# Fitting two helices to MraZ

A tyrosine sits on a helix of MraZ, a transcriptional regulator from Bacillota, offering both a ring to pack against and a hydroxyl to hydrogen-bond with. The wider site mixes phenylalanines with charged side chains, and our binder, a 63-residue miniprotein, lays two helices across it.

Target sequence: MFIGEYSHVLDAKGRMFMPAKFRDELGEKFIVTIGLDRCLFVFPTETFQIYKEKLDAISLANRDARNFTRFFFAGAGECELDKQGRIMLPQKLRTYARLEKDVTVVGVSGRIELWNTEDWEKEHSIENFSPDEFSEKMELLGF

Starting binder: MSKEEKIAEKHFREANRLARQADILIRKIPGLSDEEKEALFNEAMLKLMIEAVKKSVEEFKNQ

Predicted structure:
Amino acid sequence: MFIGEYSHVLDAKGRMFMPAKFRDELGEKFIVTIGLDRCLFVFPTETFQIYKEKLDAISLANRDARNFTRFFFAGAGECELDKQGRIMLPQKLRTYARLEKDVTVVGVSGRIELWNTEDWEKEHSIENFSPDEFSEKMELLGF
Amino acid sequence: MSKEEKIAEKHFREANRLARQADILIRKIPGLSDEEKEALFNEAMLKLMIEAVKKSVEEFKNQ
């Protein structure tokens, strides 16, 4: 389970340290993809495979759905940590998420999110938790 | 960005917003292990993604 918010810096080669607390659960190989809100998602491989299998099943059943499930997987690639615990982020992914130097790394239970720090500060200050709104939406989803 | 990408970005951004809220609430559940909390989050995220896809299809068809 990934918990916490950490600040890290990309080097000139597009490498950054993963928080030490996240490295064991993430494993040696994992998946990085776009988050579709201008961040990157980092998944343990098993977690990503579960999502992929479920979304692929929907895509087989509905051709229109396939056009949209592909955006979740767009830019997805297998990555690994080097011996020092750094991830190499491909330039295409860095450009998508505006990751140039300061990166905020956020644990979100089942995934890690990588944010441009300035963007994260705006998103965090704008997002308000509304228990009533959240409960209503989760009931519609069968929770 | 294409029409499809704009539609997807809107709905998946909302799904991600709700997923971050689910993370906050799940962490507060007493008596659950970290593995159980993570499993609940993954189930919630999957349902949110499926709904985002359905909403994207519906919106695209209405244009």
């Amino acid at each position: 389970m990934f918990i916490g918010e950490y600040s890290h810096v990309l080097d000139a080669k597009g490498r950054m340290f993963m928080p030490a607390k996240f490295r064991d659960e993430l494993g040696e190989k994992f998946i990085v993809t776009i988050g579709l809100d201008r961040c990157l998602f980092v998944f343990p491989t098993e977690t990503f495979q579960i999502y992929k299998e479920k979304l692929d099943a929907i895509s087989l059943a509905n051709r229109d759905a396939r056009n949209f499930t592909r955006f979740f997987f767009a830019g997805a690639g297998e990555c690994e940590l080097d011996k020092q615990g750094r991830i190499m982020l491909p330039q295409k992914l860095r450009t998508y998420a505006r990751l140039e130097k300061d990166v905020t790394v956020v644990g979100v239970s089942g995934r890690i999110e990588l944010w441009n720090t300035e963007d994260w500060e705006k998103e965090h200050s704008i997002e308000n938790f509304s228990p009533d709104e959240f409960s209503e939406k989760m009931e519609l989803l069968g929770f | 960005m294409s029409k499809e990408e704009k539609i997807a970005e809107k709905h998946f951004r909302e799904a991600n917003r709700l997923a971050r809220q689910a993370d906050i609430l799940i962490r507060k559940i007493p008596g659950l292990s970290d593995e159980e909390k993570e499993a609940l989050f993954n189930e919630a995220m999957l349902k949110l993604m499926i709904e985002a896809v359905k909403k994207s299809v519906e919106e695209f068809k209405n244009q």

Every structure and binding outcome here is predicted, and none is measured. Each step edits the binder, working from the best design so far.

## 1. p.Lys37Glu + p.Ser56Glu

On the binder's second helix, Lys37 rests against target Met1, and Ser56 against target Phe68. With these edits, interaction is predicted to be strongly disfavoured. No reliable bound arrangement emerges, so contacts cannot explain the loss or assign it to either glutamate. The starting design stays.

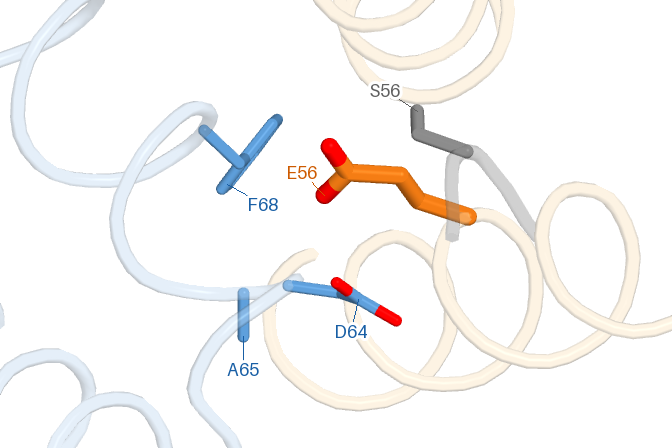
p.Ser56Glu beside target Asp64, Ala65 and Phe68, with the old side chain gray, the new one orange and target residues blue. Each close-up shows one of several predicted models, with close polar atoms joined by dashes; the description keeps to bonds found in a majority of the models.

## 2. p.Ile7Leu + p.Arg17Ala + p.Leu46Ala + p.Ser56Thr

Binder Ile7 and Ser56 touch target Phe68, Arg17 forms a salt bridge with target Glu133, and Leu46 lies against target Tyr51 and Lys54. Introducing these edits lowers predicted affinity, so they are dropped.

Thr56 and Ala46 keep their partners, but Leu7 loses steady contact, and Ala17 meets target Phe129 with no salt bridge. Either loss could contribute.

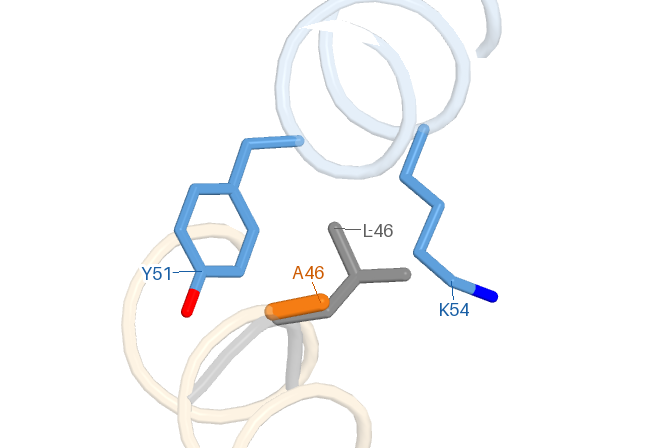
p.Leu46Ala beside target Tyr51 and Lys54.

## 3. p.Lys37Phe

Binder Lys37, which touches target Met1, now changes alone. The edit seems to hurt modelled binding, and lysine stays.

The ring still reaches Met1, but neighbouring binder Glu38 loses its hydrogen bond to that residue's backbone. Aromatic bulk may unsettle this corner.

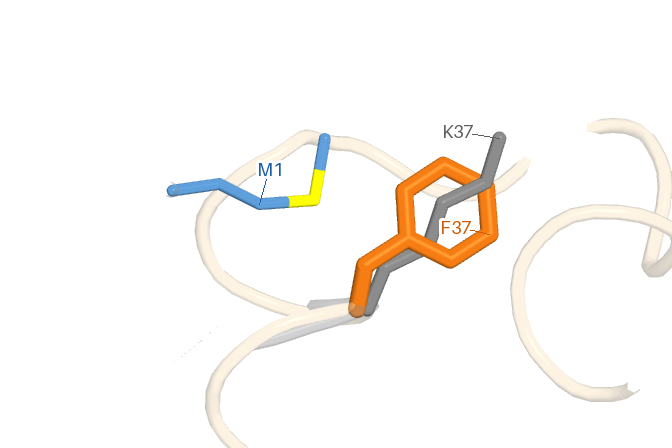
p.Lys37Phe beside target Met1.

## 4. p.Glu4Arg + p.Glu14Ser + p.Ala19Pro + p.Leu48Phe

Binder Glu4 touches target Phe68 and Phe71, Glu14 pairs with target Lys137, Ala19 grazes target Val108 and Arg111, and Leu48 meets target Leu141. This variant is expected to associate less readily than the best design so far and is set aside.

Arg4 keeps only Phe68, Ser14 hydrogen-bonds to target Glu133, and Phe48 shifts to Lys137. A mid-helix proline interrupts backbone hydrogen bonding, making Pro19 a plausible but unproven culprit.

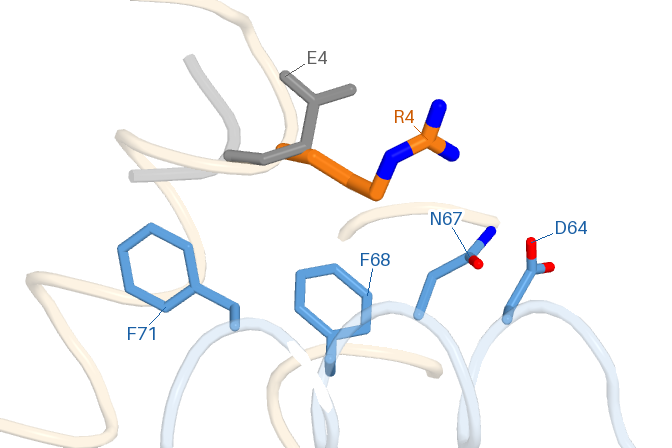
p.Glu4Arg beside target Asp64, Asn67, Phe68 and Phe71.

## 5. p.Asn16Gly

Binder Asn16 hydrogen-bonds to the backbone of target Gly35 and leans on target Phe41. After the edit, the binder is predicted to hold on more loosely, so asparagine stays.

Glycine merely brushes target Leu36 and Asp37. Losing the side chain probably costs both an anchor and some helix stability.

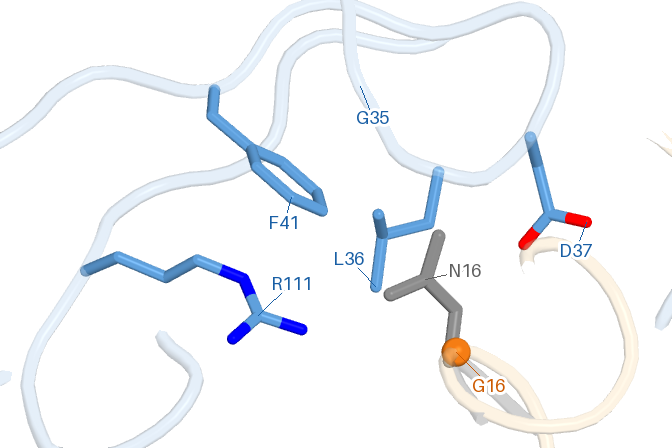
p.Asn16Gly beside target Gly35, Leu36, Asp37 and Phe41.

## 6. p.Ala44Leu + p.Lys61Arg

Binder Ala44 touches target Phe143, while Lys61 forms a salt bridge with target Asp64. With this pair, interaction is predicted to be favoured, and both edits carry forward.

Leu44 reaches target Met138 as well as Phe143, and Arg61 preserves the bridge. Fuller hydrophobic packing is a likely explanation, though neither edit is tested alone.

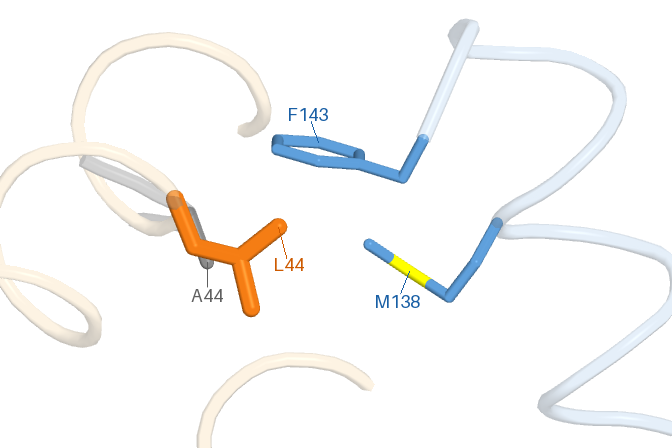
p.Ala44Leu beside target Met138 and Phe143.

## 7. p.Asn42Asp

Binder Asn42 both touches and hydrogen-bonds to target Tyr51. Introducing aspartate leaves predicted affinity about unchanged, and asparagine stays.

Asp42 keeps both interactions, presumably because either side chain can accept a hydrogen bond from the tyrosine hydroxyl.

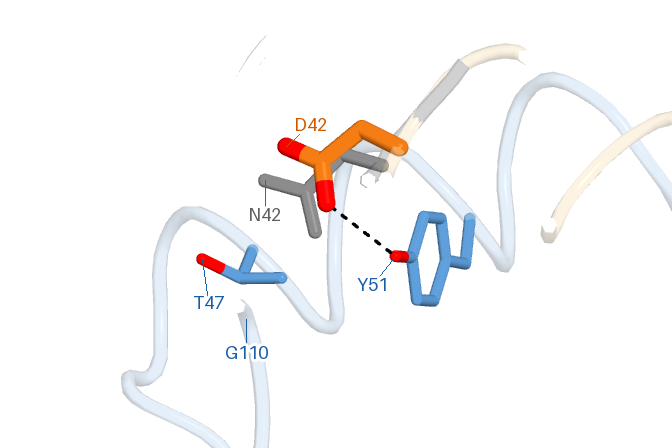
p.Asn42Asp beside target Thr47, Tyr51 and Gly110.

## 8. p.Leu25Glu + p.Leu44Phe

Binder Leu25 contacts target Phe129 and Phe134, while Leu44 contacts target Met138 and Phe143. Together, the edits seem to matter little for modelled binding and are not kept.

Phe44 adds target Phe134, Lys137 and Leu141 to its partners, while Glu25 retains only Phe134. A gain and a loss may cancel, or both may be unimportant.

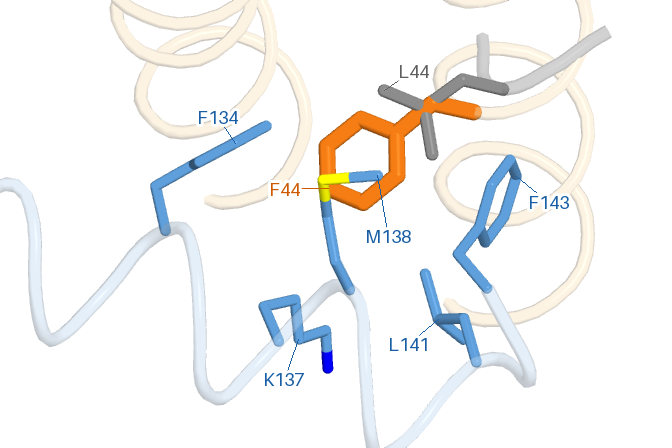
p.Leu44Phe beside target Phe134, Lys137, Met138, Leu141 and Phe143.

## 9. p.Gln21Tyr

Binder Gln21 lies against target Phe129 and Phe134. The tyrosine variant is expected to associate less readily than the best design so far, so glutamine stays.

Tyr21 keeps both partners and adds target Ile126, but binder Leu25 loses Phe129. The ring may gain its contact at a neighbour's expense.

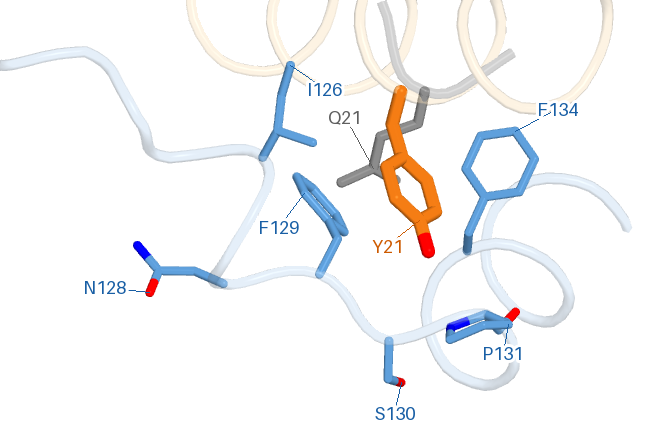
p.Gln21Tyr beside target Ile126, Phe129 and Phe134.

## 10. p.Val53Leu

Binder Val53 nestles against target Ala65 and Thr69. After this edit, the computed hold on the target is looser, and valine stays.

Leu53 also reaches target Phe68, while binder Ile7 loses touch with that ring. The longer side chain may crowd an already filled space.

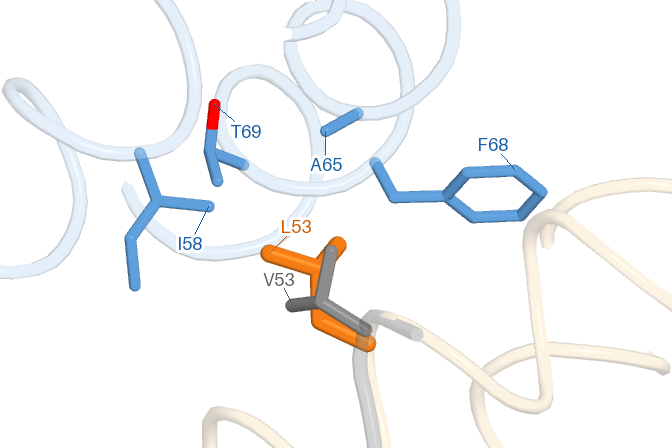
p.Val53Leu beside target Ile58, Ala65, Phe68 and Thr69.

## 11. p.Asp23Ser

Binder Asp23 touches target Val108 and hydrogen-bonds to the backbone and side chain of target Ser109. With serine here, interaction is predicted to be favoured, and the edit carries forward.

Ser23 preserves those interactions, and nearby binder Arg20 gains packing against target Val108 and Glu113. Serine probably supplies the hydrogen bonds without the cost of pulling a charged group out of water.

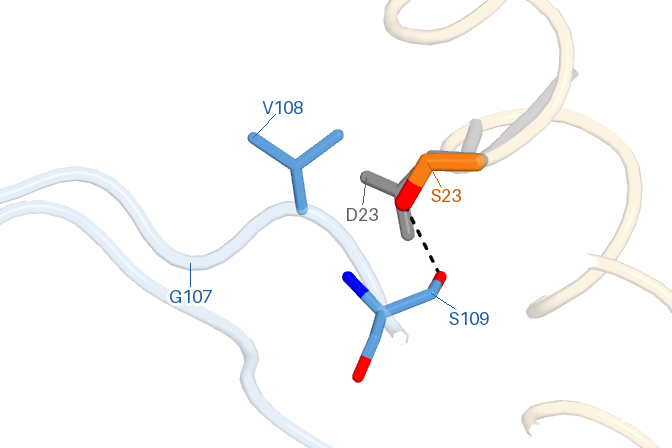
p.Asp23Ser beside target Gly107, Val108 and Ser109.

## 12. p.Ile24Lys + p.Leu25Glu + p.Glu38Val + p.Leu46Lys

Binder Ile24 and Leu25 cover the patch around target Phe129, and Leu46 touches target Lys54. Binder Glu38 hydrogen-bonds to the backbone of target Met1 but sits near the target's own Glu25. Introducing these edits raises predicted affinity, and all are kept.

Val38 still touches Met1, and Lys46 stretches along target Ile50, Tyr51 and Lys54. Lys24 only grazes target Asn128, while binder Glu25 retains target Phe134. Relieving repulsion between acids at position 38 may help, but no single edit can claim the gain.

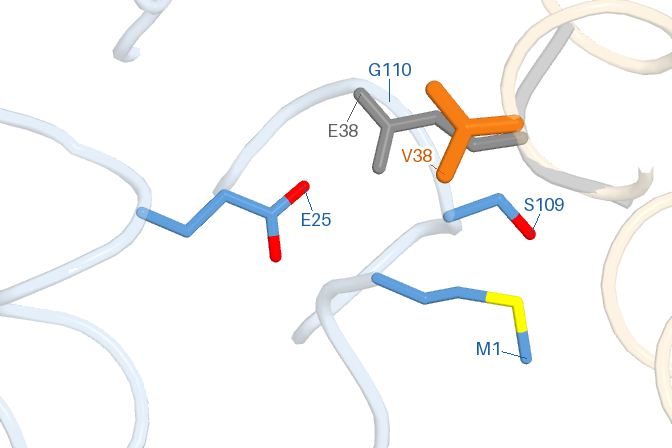
p.Glu38Val beside target Met1, Glu25, Ser109 and Gly110.

## 13. p.Met45Gln + p.Lys55Glu

Binder Met45 rests on target Tyr51, and Lys55 sits near another positive charge, target Lys137. The pair seems to make little difference to predicted binding and is left behind.

Gln45 keeps Tyr51 and hydrogen-bonds to target Arg111, while Glu55 has no lasting contact. Lost packing elsewhere, including binder Phe12 against target Phe72, may offset any benefit.

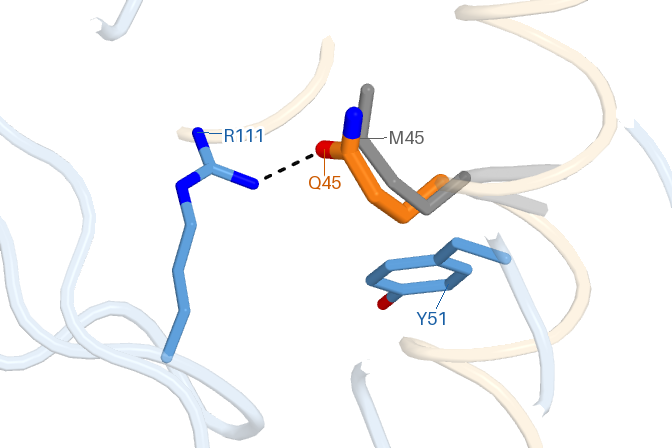
p.Met45Gln beside target Tyr51 and Arg111.

## 14. p.Ser23Ala + p.Met49Phe + p.Ile50Leu + p.Arg61Lys

Binder Ser23 hydrogen-bonds to target Ser109, and Arg61 pairs with target Asp64. Met49 touches target Tyr51, Leu55 and Phe72, while Ile50 touches target Lys54 and Ile58. This variant is expected to associate less readily than the best design so far and is dropped.

Lys61 keeps the salt bridge, but Ala23 loses the hydrogen bonds, Phe49 loses Leu55 and Leu50 loses Lys54. Both missing bonds and poorer fit could contribute.

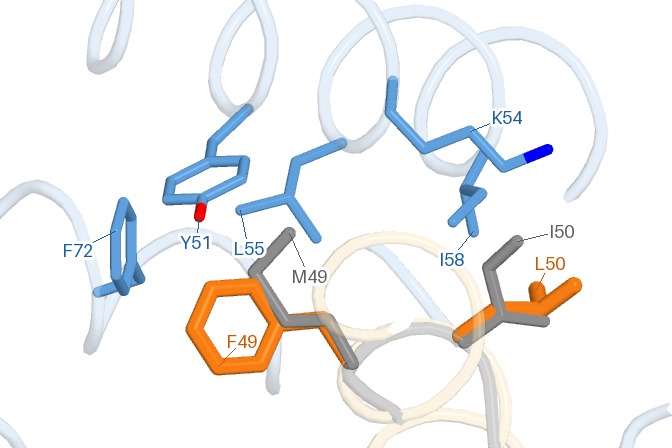
p.Met49Phe + p.Ile50Leu beside target Tyr51, Lys54, Leu55, Ile58 and Phe72.

## 15. p.Arg20Tyr

Binder Arg20 forms salt bridges with target Glu113 and Glu123 and lies against target Val108 and Trp120. After the edit, the binder is predicted to hold on more loosely, so arginine stays.

Tyr20 keeps Val108 and Trp120 and adds target His124. Losing the salt bridges probably outweighs both that addition and any relief from repulsion by target Arg111.

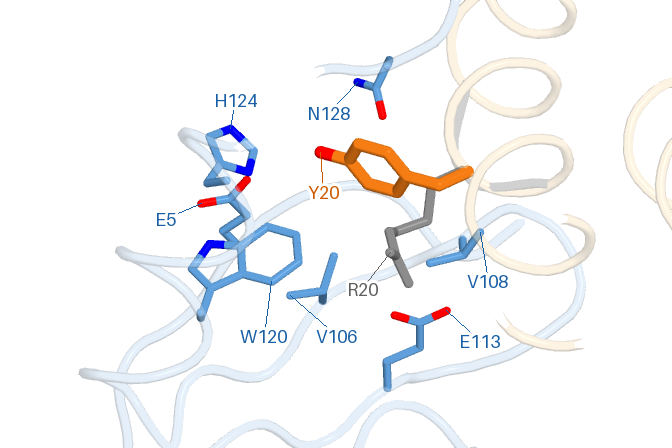
p.Arg20Tyr beside target Val108, Glu113, Trp120 and His124.

## 16. p.Glu14His + p.Gln21Asn + p.Lys24Gln + p.Phe41Ser

Binder Glu14 pairs with target Lys137, Gln21 hydrogen-bonds to the backbone of target Phe129, and Lys24 grazes target Asn128. Binder Phe41 covers target Val108, Ser109 and Gly110. With these edits, interaction is predicted to be strongly disfavoured, and none is kept.

His14 and Gln24 find no steady partners, while Asn21 and Ser41 only skim the surface. Removing polar anchors and a broad aromatic contact together probably explains the large drop.

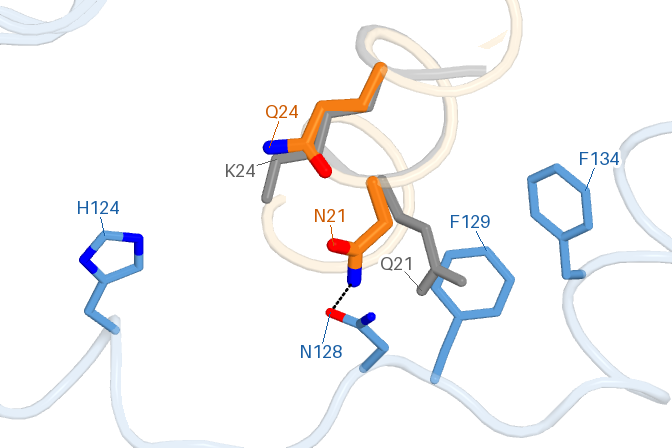
p.Gln21Asn + p.Lys24Gln beside target His124, Asn128, Phe129 and Phe134.

## What MraZ wants from a binder

The best design overall comes from step 12 and is predicted to bind far better than the start. It carries p.Asp23Ser + p.Ile24Lys + p.Leu25Glu + p.Glu38Val + p.Ala44Leu + p.Leu46Lys + p.Lys61Arg.

Final binder: MSKEEKIAEKHFREANRLARQASKEIRKIPGLSDEEKVALFNELMKKLMIEAVKKSVEEFRNQ

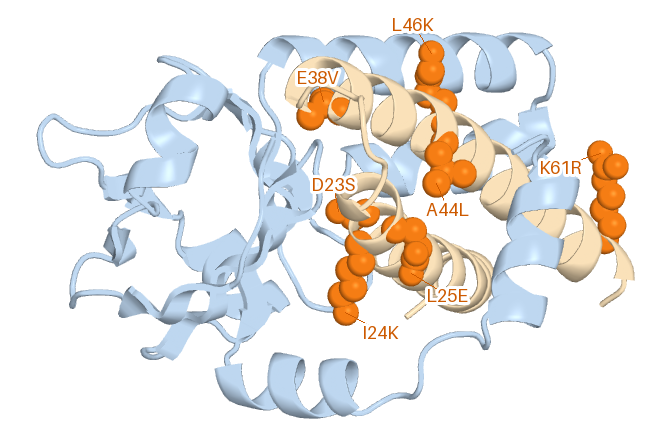
The final complex, with the target pale blue, the binder pale orange and side chains that differ from the start as orange spheres.

On the binder's first helix, single edits show that the predictions favour well-placed polar groups: Asn16 for the backbone of target Gly35, Arg20 for target Glu113 and Glu123, Gln21 beside target Phe129, and a small, neutral Ser23 for target Ser109.

On the second helix, they favour hydrophobic side chains sized to fit: Phe41 over target Val108, Leu44 against target Met138 and Phe143, Met49 against target Leu55 and Phe72, and Val53 against target Ala65 and Thr69. The favoured design also has an uncharged residue at 38 and a positive one at 61, facing target Asp64. Except for Val53, these preferences rest on grouped edits and are less certain.

The predictions argue against glycine at binder position 16, aromatic rings at 20, 21 or 37, and leucine at 53. More tentatively, they discourage proline at 19 and glutamates at 37 and 56 together. A larger side chain that touches more of MraZ is not enough: the predictions favour a fit that leaves the polar anchors and neighbouring packing intact.